# Side-chain swaps in a minibinder against the antiterminator LoaP

An arginine on a loop between two strands is the most distinctive residue of this site on the antiterminator LoaP from Atopobiaceae. The starting design, a 65-residue minibinder, gathered its own connecting loop around that arginine, while its two helices reached the adjoining strands and a target helix. All structures and outcomes were computed, and none was measured in a laboratory.

Target sequence, which may be one domain of the protein: MRMWYVIQVTRGREEAMAELIGRAVPSEMLSECFYPRYETELKVRGTWVRCAKPLFPGYLVVVTDDPVGVSDELRRLPEFARVLTMGEKPVPLAAEEVELIGGFTHPGERVVPMSRAVKQGERVVIVDGPLVGHEGLIREVNRRKSTAYLEVDLCGRKVSTRVGLAVLAEPSAMESRAARLRVRAVAK

Starting binder: GELQRQVARAKDAFMKAQALYEEALEDAEKEDGDQKWDAEEFLEIRRQRDIAMGELVDLRLEALQ

Computed backbone of the complex, before any changes:
Amino acid sequence: MRMWYVIQVTRGREEAMAELIGRAVPSEMLSECFYPRYETELKVRGTWVRCAKPLFPGYLVVVTDDPVGVSDELRRLPEFARVLTMGEKPVPLAAEEVELIGGFTHPGERVVPMSRAVKQGERVVIVDGPLVGHEGLIREVNRRKSTAYLEVDLCGRKVSTRVGLAVLAEPSAMESRAARLRVRAVAK
Amino acid sequence: GELQRQVARAKDAFMKAQALYEEALEDAEKEDGDQKWDAEEFLEIRRQRDIAMGELVDLRLEALQ
Repeated sequence: MRMWYVIQVTRGREEAMAELIGRAVPSEMLSECFYPRYETELKVRGTWVRCAKPLFPGYLVVVTDDPVGVSDELRRLPEFARVLTMGEKPVPLAAEEVELIGGFTHPGERVVPMSRAVKQGERVVIVDGPLVGHEGLIREVNRRKSTAYLEVDLCGRKVSTRVGLAVLAEPSAMESRAARLRVRAVAK
Repeated sequence: GELQRQVARAKDAFMKAQALYEEALEDAEKEDGDQKWDAEEFLEIRRQRDIAMGELVDLRLEALQ
């Protein structure tokens, strides 16, 4: 039965190491090696540029039924990479952690798209995107940076992470309607 | 030998390209008037980093065989 395990790497090396591991470890040993990312947009001298940043800097996910074998293969690599363990045993992600990452991302992309929110009075109401239904994870919103700061569990530890969130200054009629519907649904 | 020297050069090239890309990401978060690079230059920096990464990974895989 294949589970999701976490690999620790050096921050800034996530993409290179995910590619190296995916190509160097025997293909029958793993289904996927990836690092989850979140979408962000940068305004560079008047032009919007899309990019994606690591959701969990310094960490990859590997999907395998042989985490010990993967750990052995990682020792052959020319760079730091280690399967996270509790004691000496690899610890898989809990089902809830897998469902959260899988629900935010798609196989093959593994990028969390931006969510959109509308301000209704003093409330910030998520109207679109992966944060719909996950508002309880949000600890802080930075409107200037279009970022929501979340607290999630990863391998049984609380970690802080970021995802894109646009709080719309001038919502469309559709977005305003969605916000009103969600506020009505939550009320009583 | 020759392969190890190629890997060392590719690693150096990637580390430099990665550092420049990280600088470009920080620059892109500044106000428009303070930004050093425009969007075309930013995208080119990202592309060069991606190329350097791919070359490094290819050479490392060859060295592992």

Each step made one swap in the running best, initially the starting design, and was compared with it.

## The strands and the target helix

Step 1 made A28K in the binder's first helix, and predicted binding was far weaker than in the running best. Ala28 had rested against Leu42 on a target strand. With lysine there, no reliable binding pose emerged. A long, charged side chain probably could not fit where a methyl group had met a nonpolar surface.

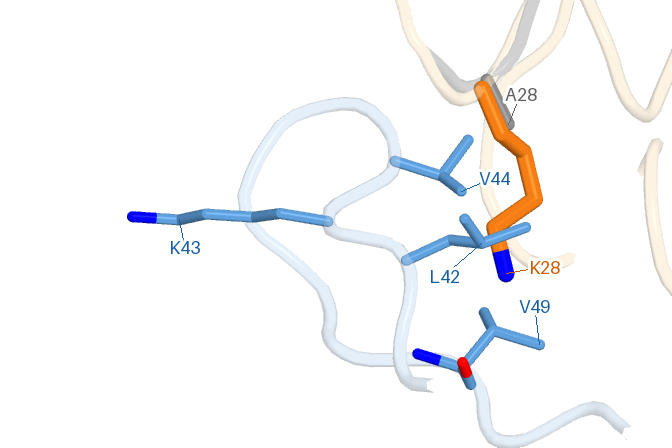
A28K laid onto the earlier pose near target Leu42, Lys43, Val44 and Val49, with the old side chain gray, the new one orange and target residues blue. Only one of the repeated predictions is pictured each time, with dashes for its possible hydrogen bonds; a bond that most other predictions lack is treated as absent in the text.

Step 2, M53H in the binder's second helix, gave a large loss of predicted affinity. Met53 had lain against Glu15 and Ala16 of the target helix, whereas the histidine variant could not be placed with confidence. Methionine can bend to follow a surface, which a rigid, more polar ring may have been unable to do.

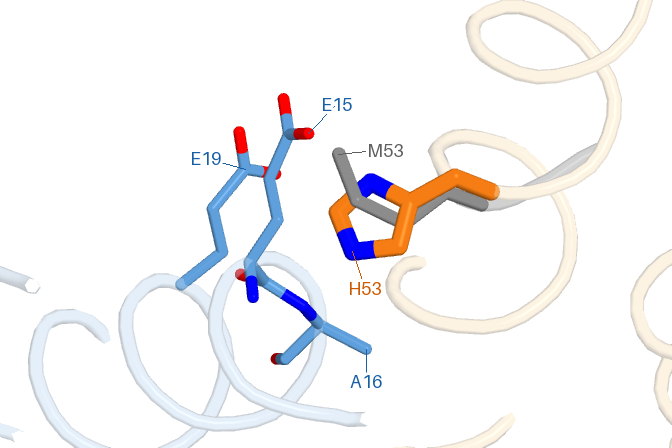
M53H beside target Glu15, Ala16 and Glu19.

Step 3 introduced F14Y in the first helix and roughly matched the running best in the prediction. Phe14 had only grazed target Arg13 and Ala16. Tyrosine settled against Arg13, and elsewhere binder Glu29 gained a salt bridge to target Lys145. The position appeared to tolerate an added hydroxyl, but the new contacts brought no clear benefit and the swap was not kept.

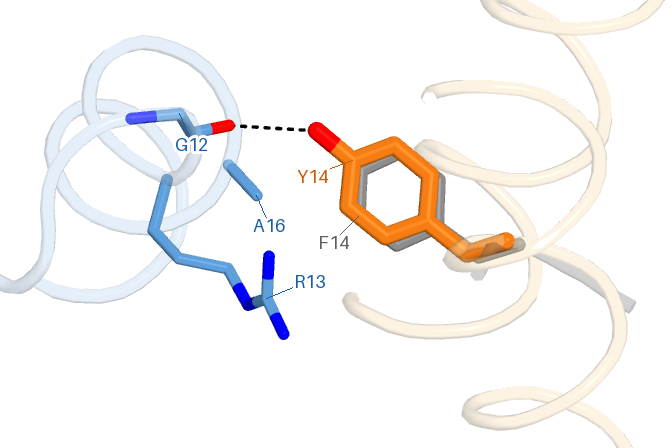
F14Y with target Gly12, Arg13 and Ala16.

Under F42H, in step 4, the modelled interface became much weaker. Phe42, on the binder's second helix, had covered target Leu42 and Val49, and its replacement left no dependable pose. Histidine kept a ring but made it smaller and more polar, suggesting that these aliphatic strand residues needed a substantial hydrophobic partner.

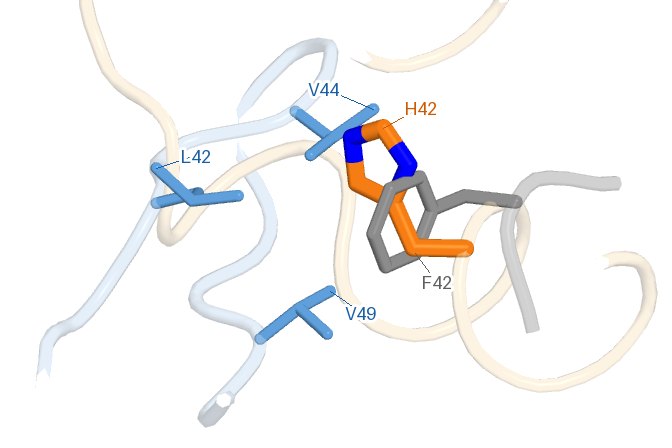
F42H laid onto the earlier pose, with target Leu42, Val44 and Val49.

In the D58E variant of step 5, predicted binding was stronger than in the running best. Asp58, on the second helix, had formed a salt bridge with target Arg23. Glutamate kept that bridge, although it also came near the like charge of target Glu19, and the bridge from binder Glu29 to target Lys145 appeared again. The extra methylene may have let the acid meet Arg23 at a better angle. The distant bridge was a doubtful explanation, since it had accompanied F14Y without a gain. D58E was carried forward.

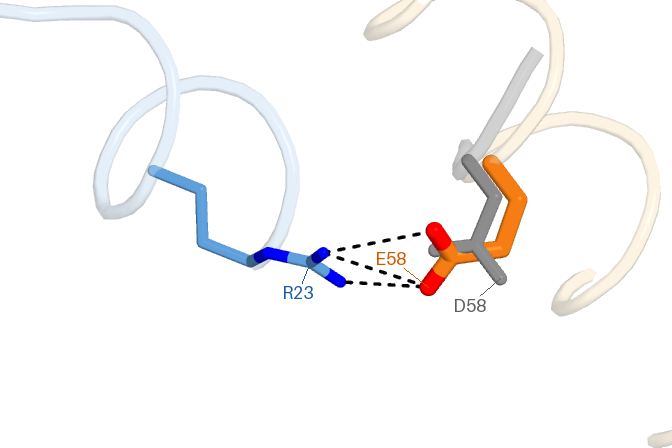
D58E next to target Arg23.

Step 6, M53F, led to a steep drop in predicted affinity. Methionine's fit against target Glu15 and Ala16 gave way to a complex with no trustworthy pose. Phenylalanine is hydrophobic, so polarity alone could not account for both results at this position. More likely, the space against the target helix suited a slim, flexible chain and excluded rings.

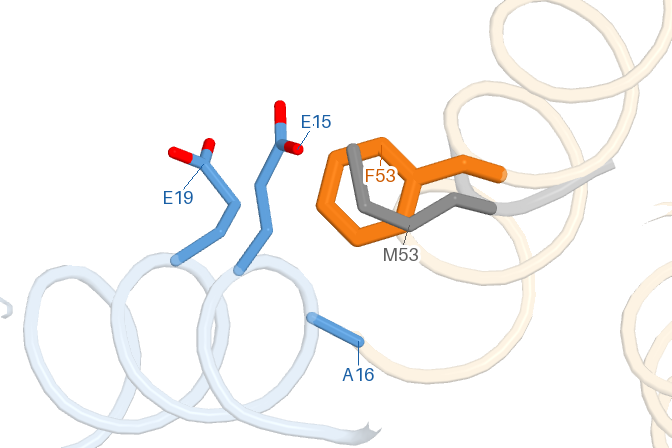
M53F alongside target Glu15, Ala16 and Glu19.

## The strand surface around target Thr47

Step 7 placed A39Y near the start of the binder's second helix and fell far short of the running best in predicted binding. Ala39 had touched target Thr47, and tyrosine reached Val49 as well. Binder Phe42 picked up target Val44, but binder Leu43 lost target Val49 and binder Arg60 no longer lay against target Glu79. Binder Lys11 also approached the like charge of target Arg13. The large ring seemed to have disturbed the fit well beyond its own position.

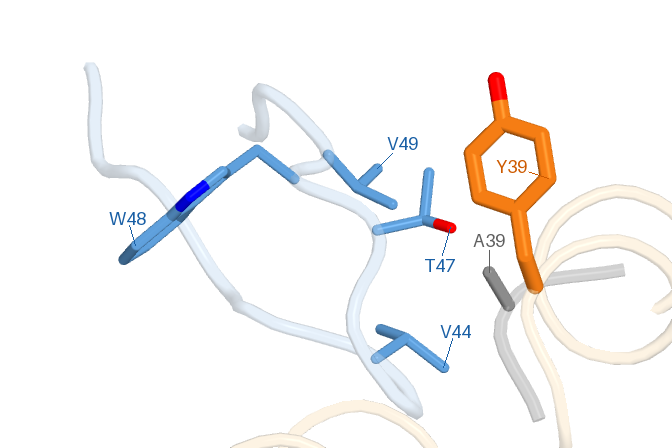
A39Y among target Val44, Thr47, Trp48 and Val49.

With A39I, in step 8, the computed interface weakened. Isoleucine extended alanine's contact with target Thr47 to Val44 and Val49. As before, binder Phe42 gained target Val44 while binder Leu43 lost target Val49. Both larger residues thus touched more of the target yet fared worse, the bulkier one more so. Alanine's small size probably allowed its neighbors to sit close to the strands.

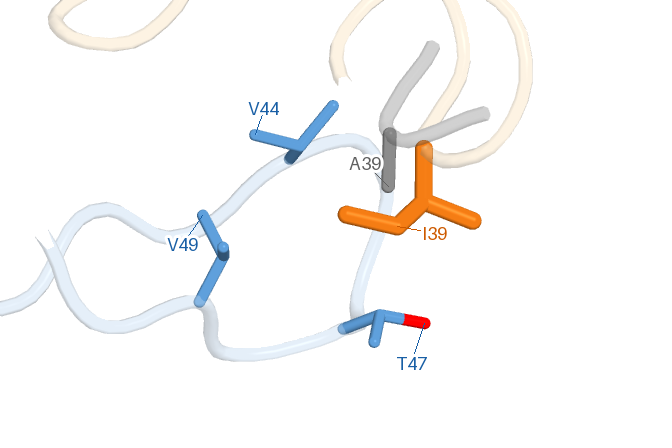
A39I with target Val44, Thr47 and Val49.

## The two binder helices

The L61F variant of step 9 was predicted to bind more weakly than the running best. Leu61, near the end of the second helix, had nestled among target Leu20, Arg23 and Ala24. Phenylalanine retained only Arg23. Its flat ring apparently could not reach the nonpolar surface that the branched leucine had covered.

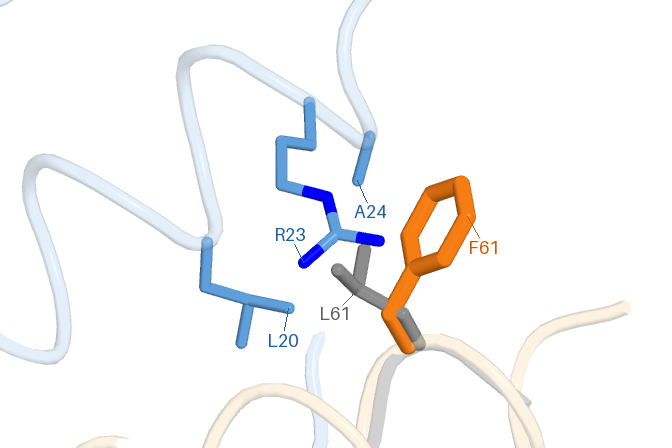
L61F beside target Leu20, Arg23 and Ala24.

Step 10, Y21H in the first helix, lowered predicted affinity. Tyr21 had merely brushed target Cys51, and histidine made no consistent contact with the target. Binder Gln18 meanwhile gained a hydrogen bond to the backbone of target Gly12. These small changes did not explain the loss.

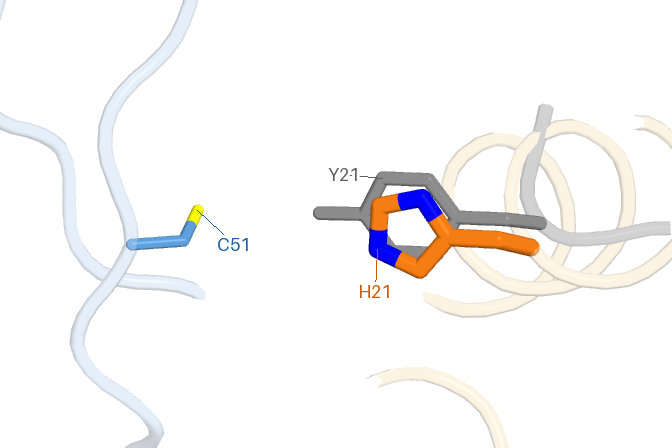
Y21H near target Cys51.

Step 11 made V57N in the second helix and underperformed the running best in the prediction. Val57 had sat against target Ala16 and Glu19. Asparagine instead formed hydrogen bonds to Glu19 and to the backbone of Ala16. Polar groups must shed water to enter an interface, and the new bonds probably did not repay that cost together with the loss of nonpolar contact.

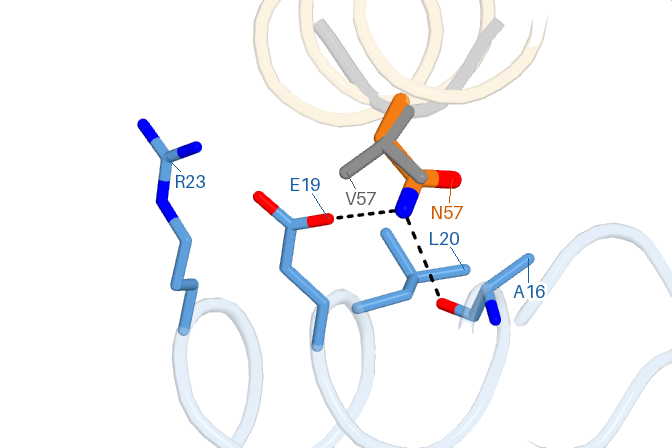
V57N with target Ala16, Glu19, Leu20 and Arg23.

Under A28R, in step 12, the predicted interface was much weaker. The close contact between binder Ala28 and target Leu42 was replaced, as with lysine, by a complex whose pose was uncertain. Both results pointed to a tight, nonpolar spot. Because both replacements were long and positive, the effects of size and charge could not be separated.

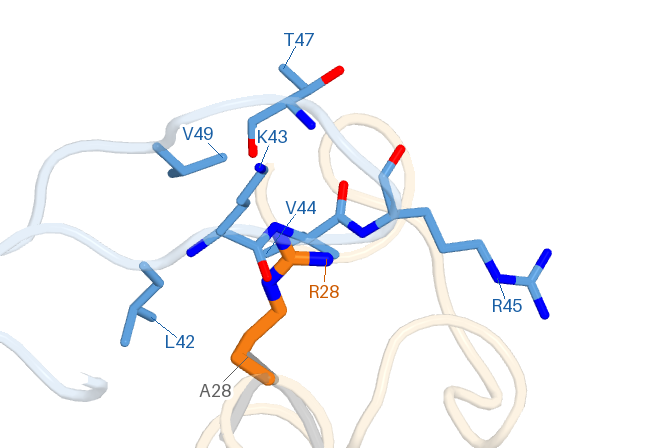
A28R laid onto the earlier pose, with target Leu42, Lys43, Val44, Arg45, Thr47 and Val49.

In the L61K variant of step 13, modelled binding was far weaker than in the running best. Lysine kept none of leucine's contacts with target Leu20, Arg23 and Ala24, and the binder moved to a different pose. Binder Phe14 and Met15 now met target Glu15 and Ala16, respectively, and binder Lys11 came near the like charge of target Arg23. Binder Phe42 left target Leu42, and the bridge to target Lys145 broke. Binder Asp50 escaped the like charge of target Glu15, without rescuing the design. Together with L61F, this suggested that leucine anchored the helix through both shape and hydrophobicity, and that a positive charge was poorly suited beside Arg23.

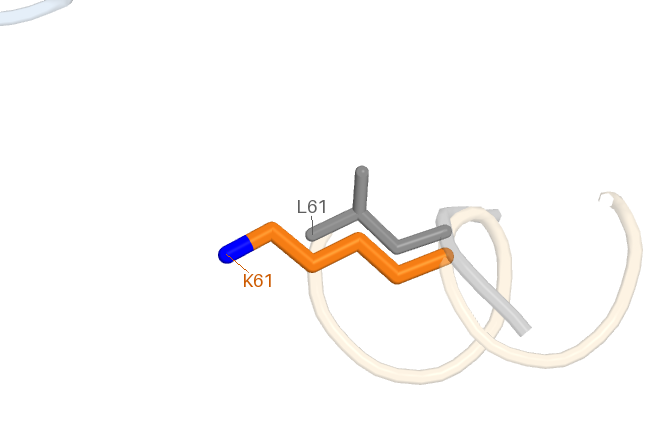
L61K, with the old binder laid onto the new pose and no target residue close enough to be drawn.

## The target loops at Arg45 and Arg13

Step 14, Q35N in the binder's connecting loop, brought a loss of predicted affinity. Gln35 had lain against target Val44 and Arg45 and hydrogen-bonded to the backbones of Lys43 and Arg45. Asparagine preserved the contacts with Val44 and Arg45 but lost the bond to Lys43, presumably because it is one methylene shorter.

The surrounding contacts also rearranged. Binder Leu25 met target Lys53, binder Glu31 met target Arg144, and binder Asp32 bonded to the target's Arg45 backbone. The bridge to target Lys145 was lost, as was the packing of binder Phe42 on target Leu42 and of binder Arg60 on target Glu79. The missing hydrogen bond may therefore have been only part of the cost.

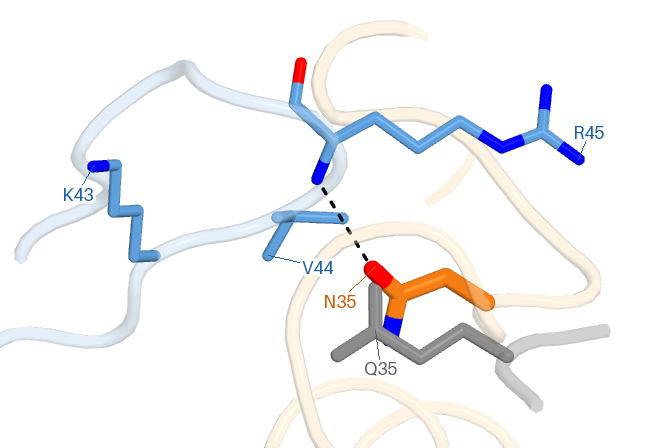
Q35N against target Lys43, Val44 and Arg45.

Step 15 introduced Q18R in the first helix and trailed the running best in predicted binding. Gln18 had touched target Gly12. Arginine kept that contact and added a hydrogen bond to the glycine backbone, while binder Leu43 lost target Val49. Gly12 lies between Arg11 and Arg13 of the target, so another positive charge may have been unfavorable, although no direct repulsion appeared among the contacts.

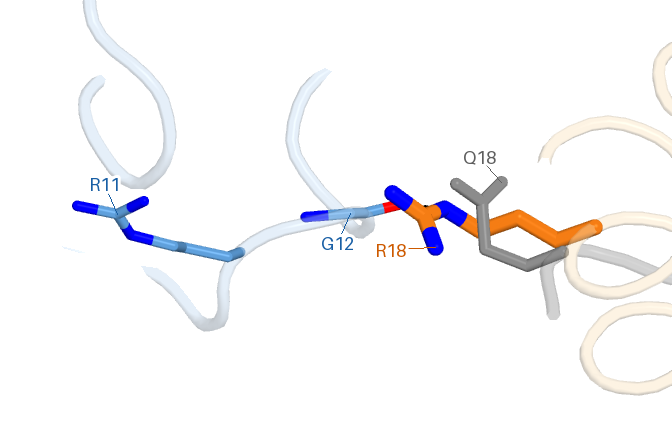
Q18R near target Arg11 and Gly12.

With M15E, in step 16, the modelled interface became stronger. Met15, on the binder's first helix, had made only glancing contact with target Arg13. Glutamate lay against that arginine and formed a salt bridge with it. A loosely engaged nonpolar residue had thus become a complementary charge, which plausibly accounted for the gain. The swap was kept.

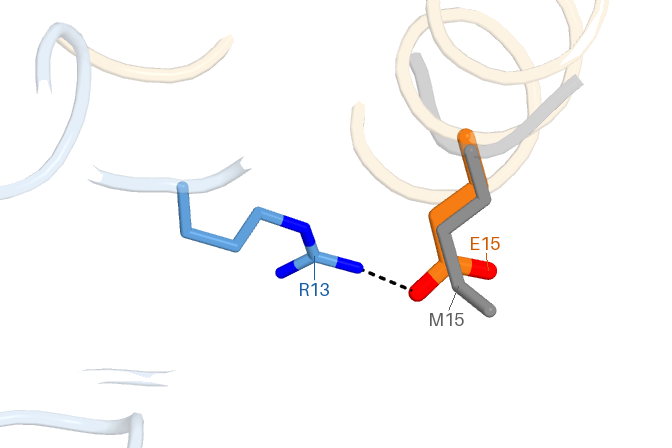
M15E beside target Arg13.

## The whole interface

The best design combined D58E and M15E. Its predicted binding was far better than that of the starting design, and its interface was modelled with confidence.

Final binder: GELQRQVARAKDAFEKAQALYEEALEDAEKEDGDQKWDAEEFLEIRRQRDIAMGELVELRLEALQ

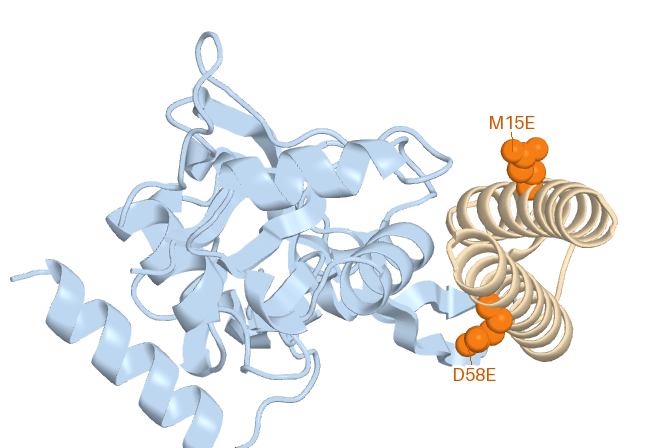
The final complex, with the target pale blue, the binder pale orange and the side chains that differ from the start as orange spheres.

The predictions favored closely fitted nonpolar side chains on two target surfaces. Along the strands, these were binder Ala28 against Leu42, binder Ala39 against Thr47, and binder Phe42 across Leu42 and Val49. Along the target helix, they were the flexible Met53 over Glu15 and Ala16, the compact Val57 over Ala16 and Glu19, and the branched Leu61 among Leu20, Arg23 and Ala24. In the binder's loop, glutamine at position 35 had the length to reach the target backbone at Lys43 and Arg45.

Around these contacts, the predictions favored glutamates at binder positions 15 and 58, paired with target Arg13 and Arg23. They also preferred binder Tyr21 to histidine and accepted phenylalanine or tyrosine at 14. They disfavored added bulk at binder positions 28 and 39, rings at 53 and 61, polar replacements at 42 and 57, and positive charges at 18, 28 and 61. Extra contacts or hydrogen bonds did not compensate for disturbing the existing fit.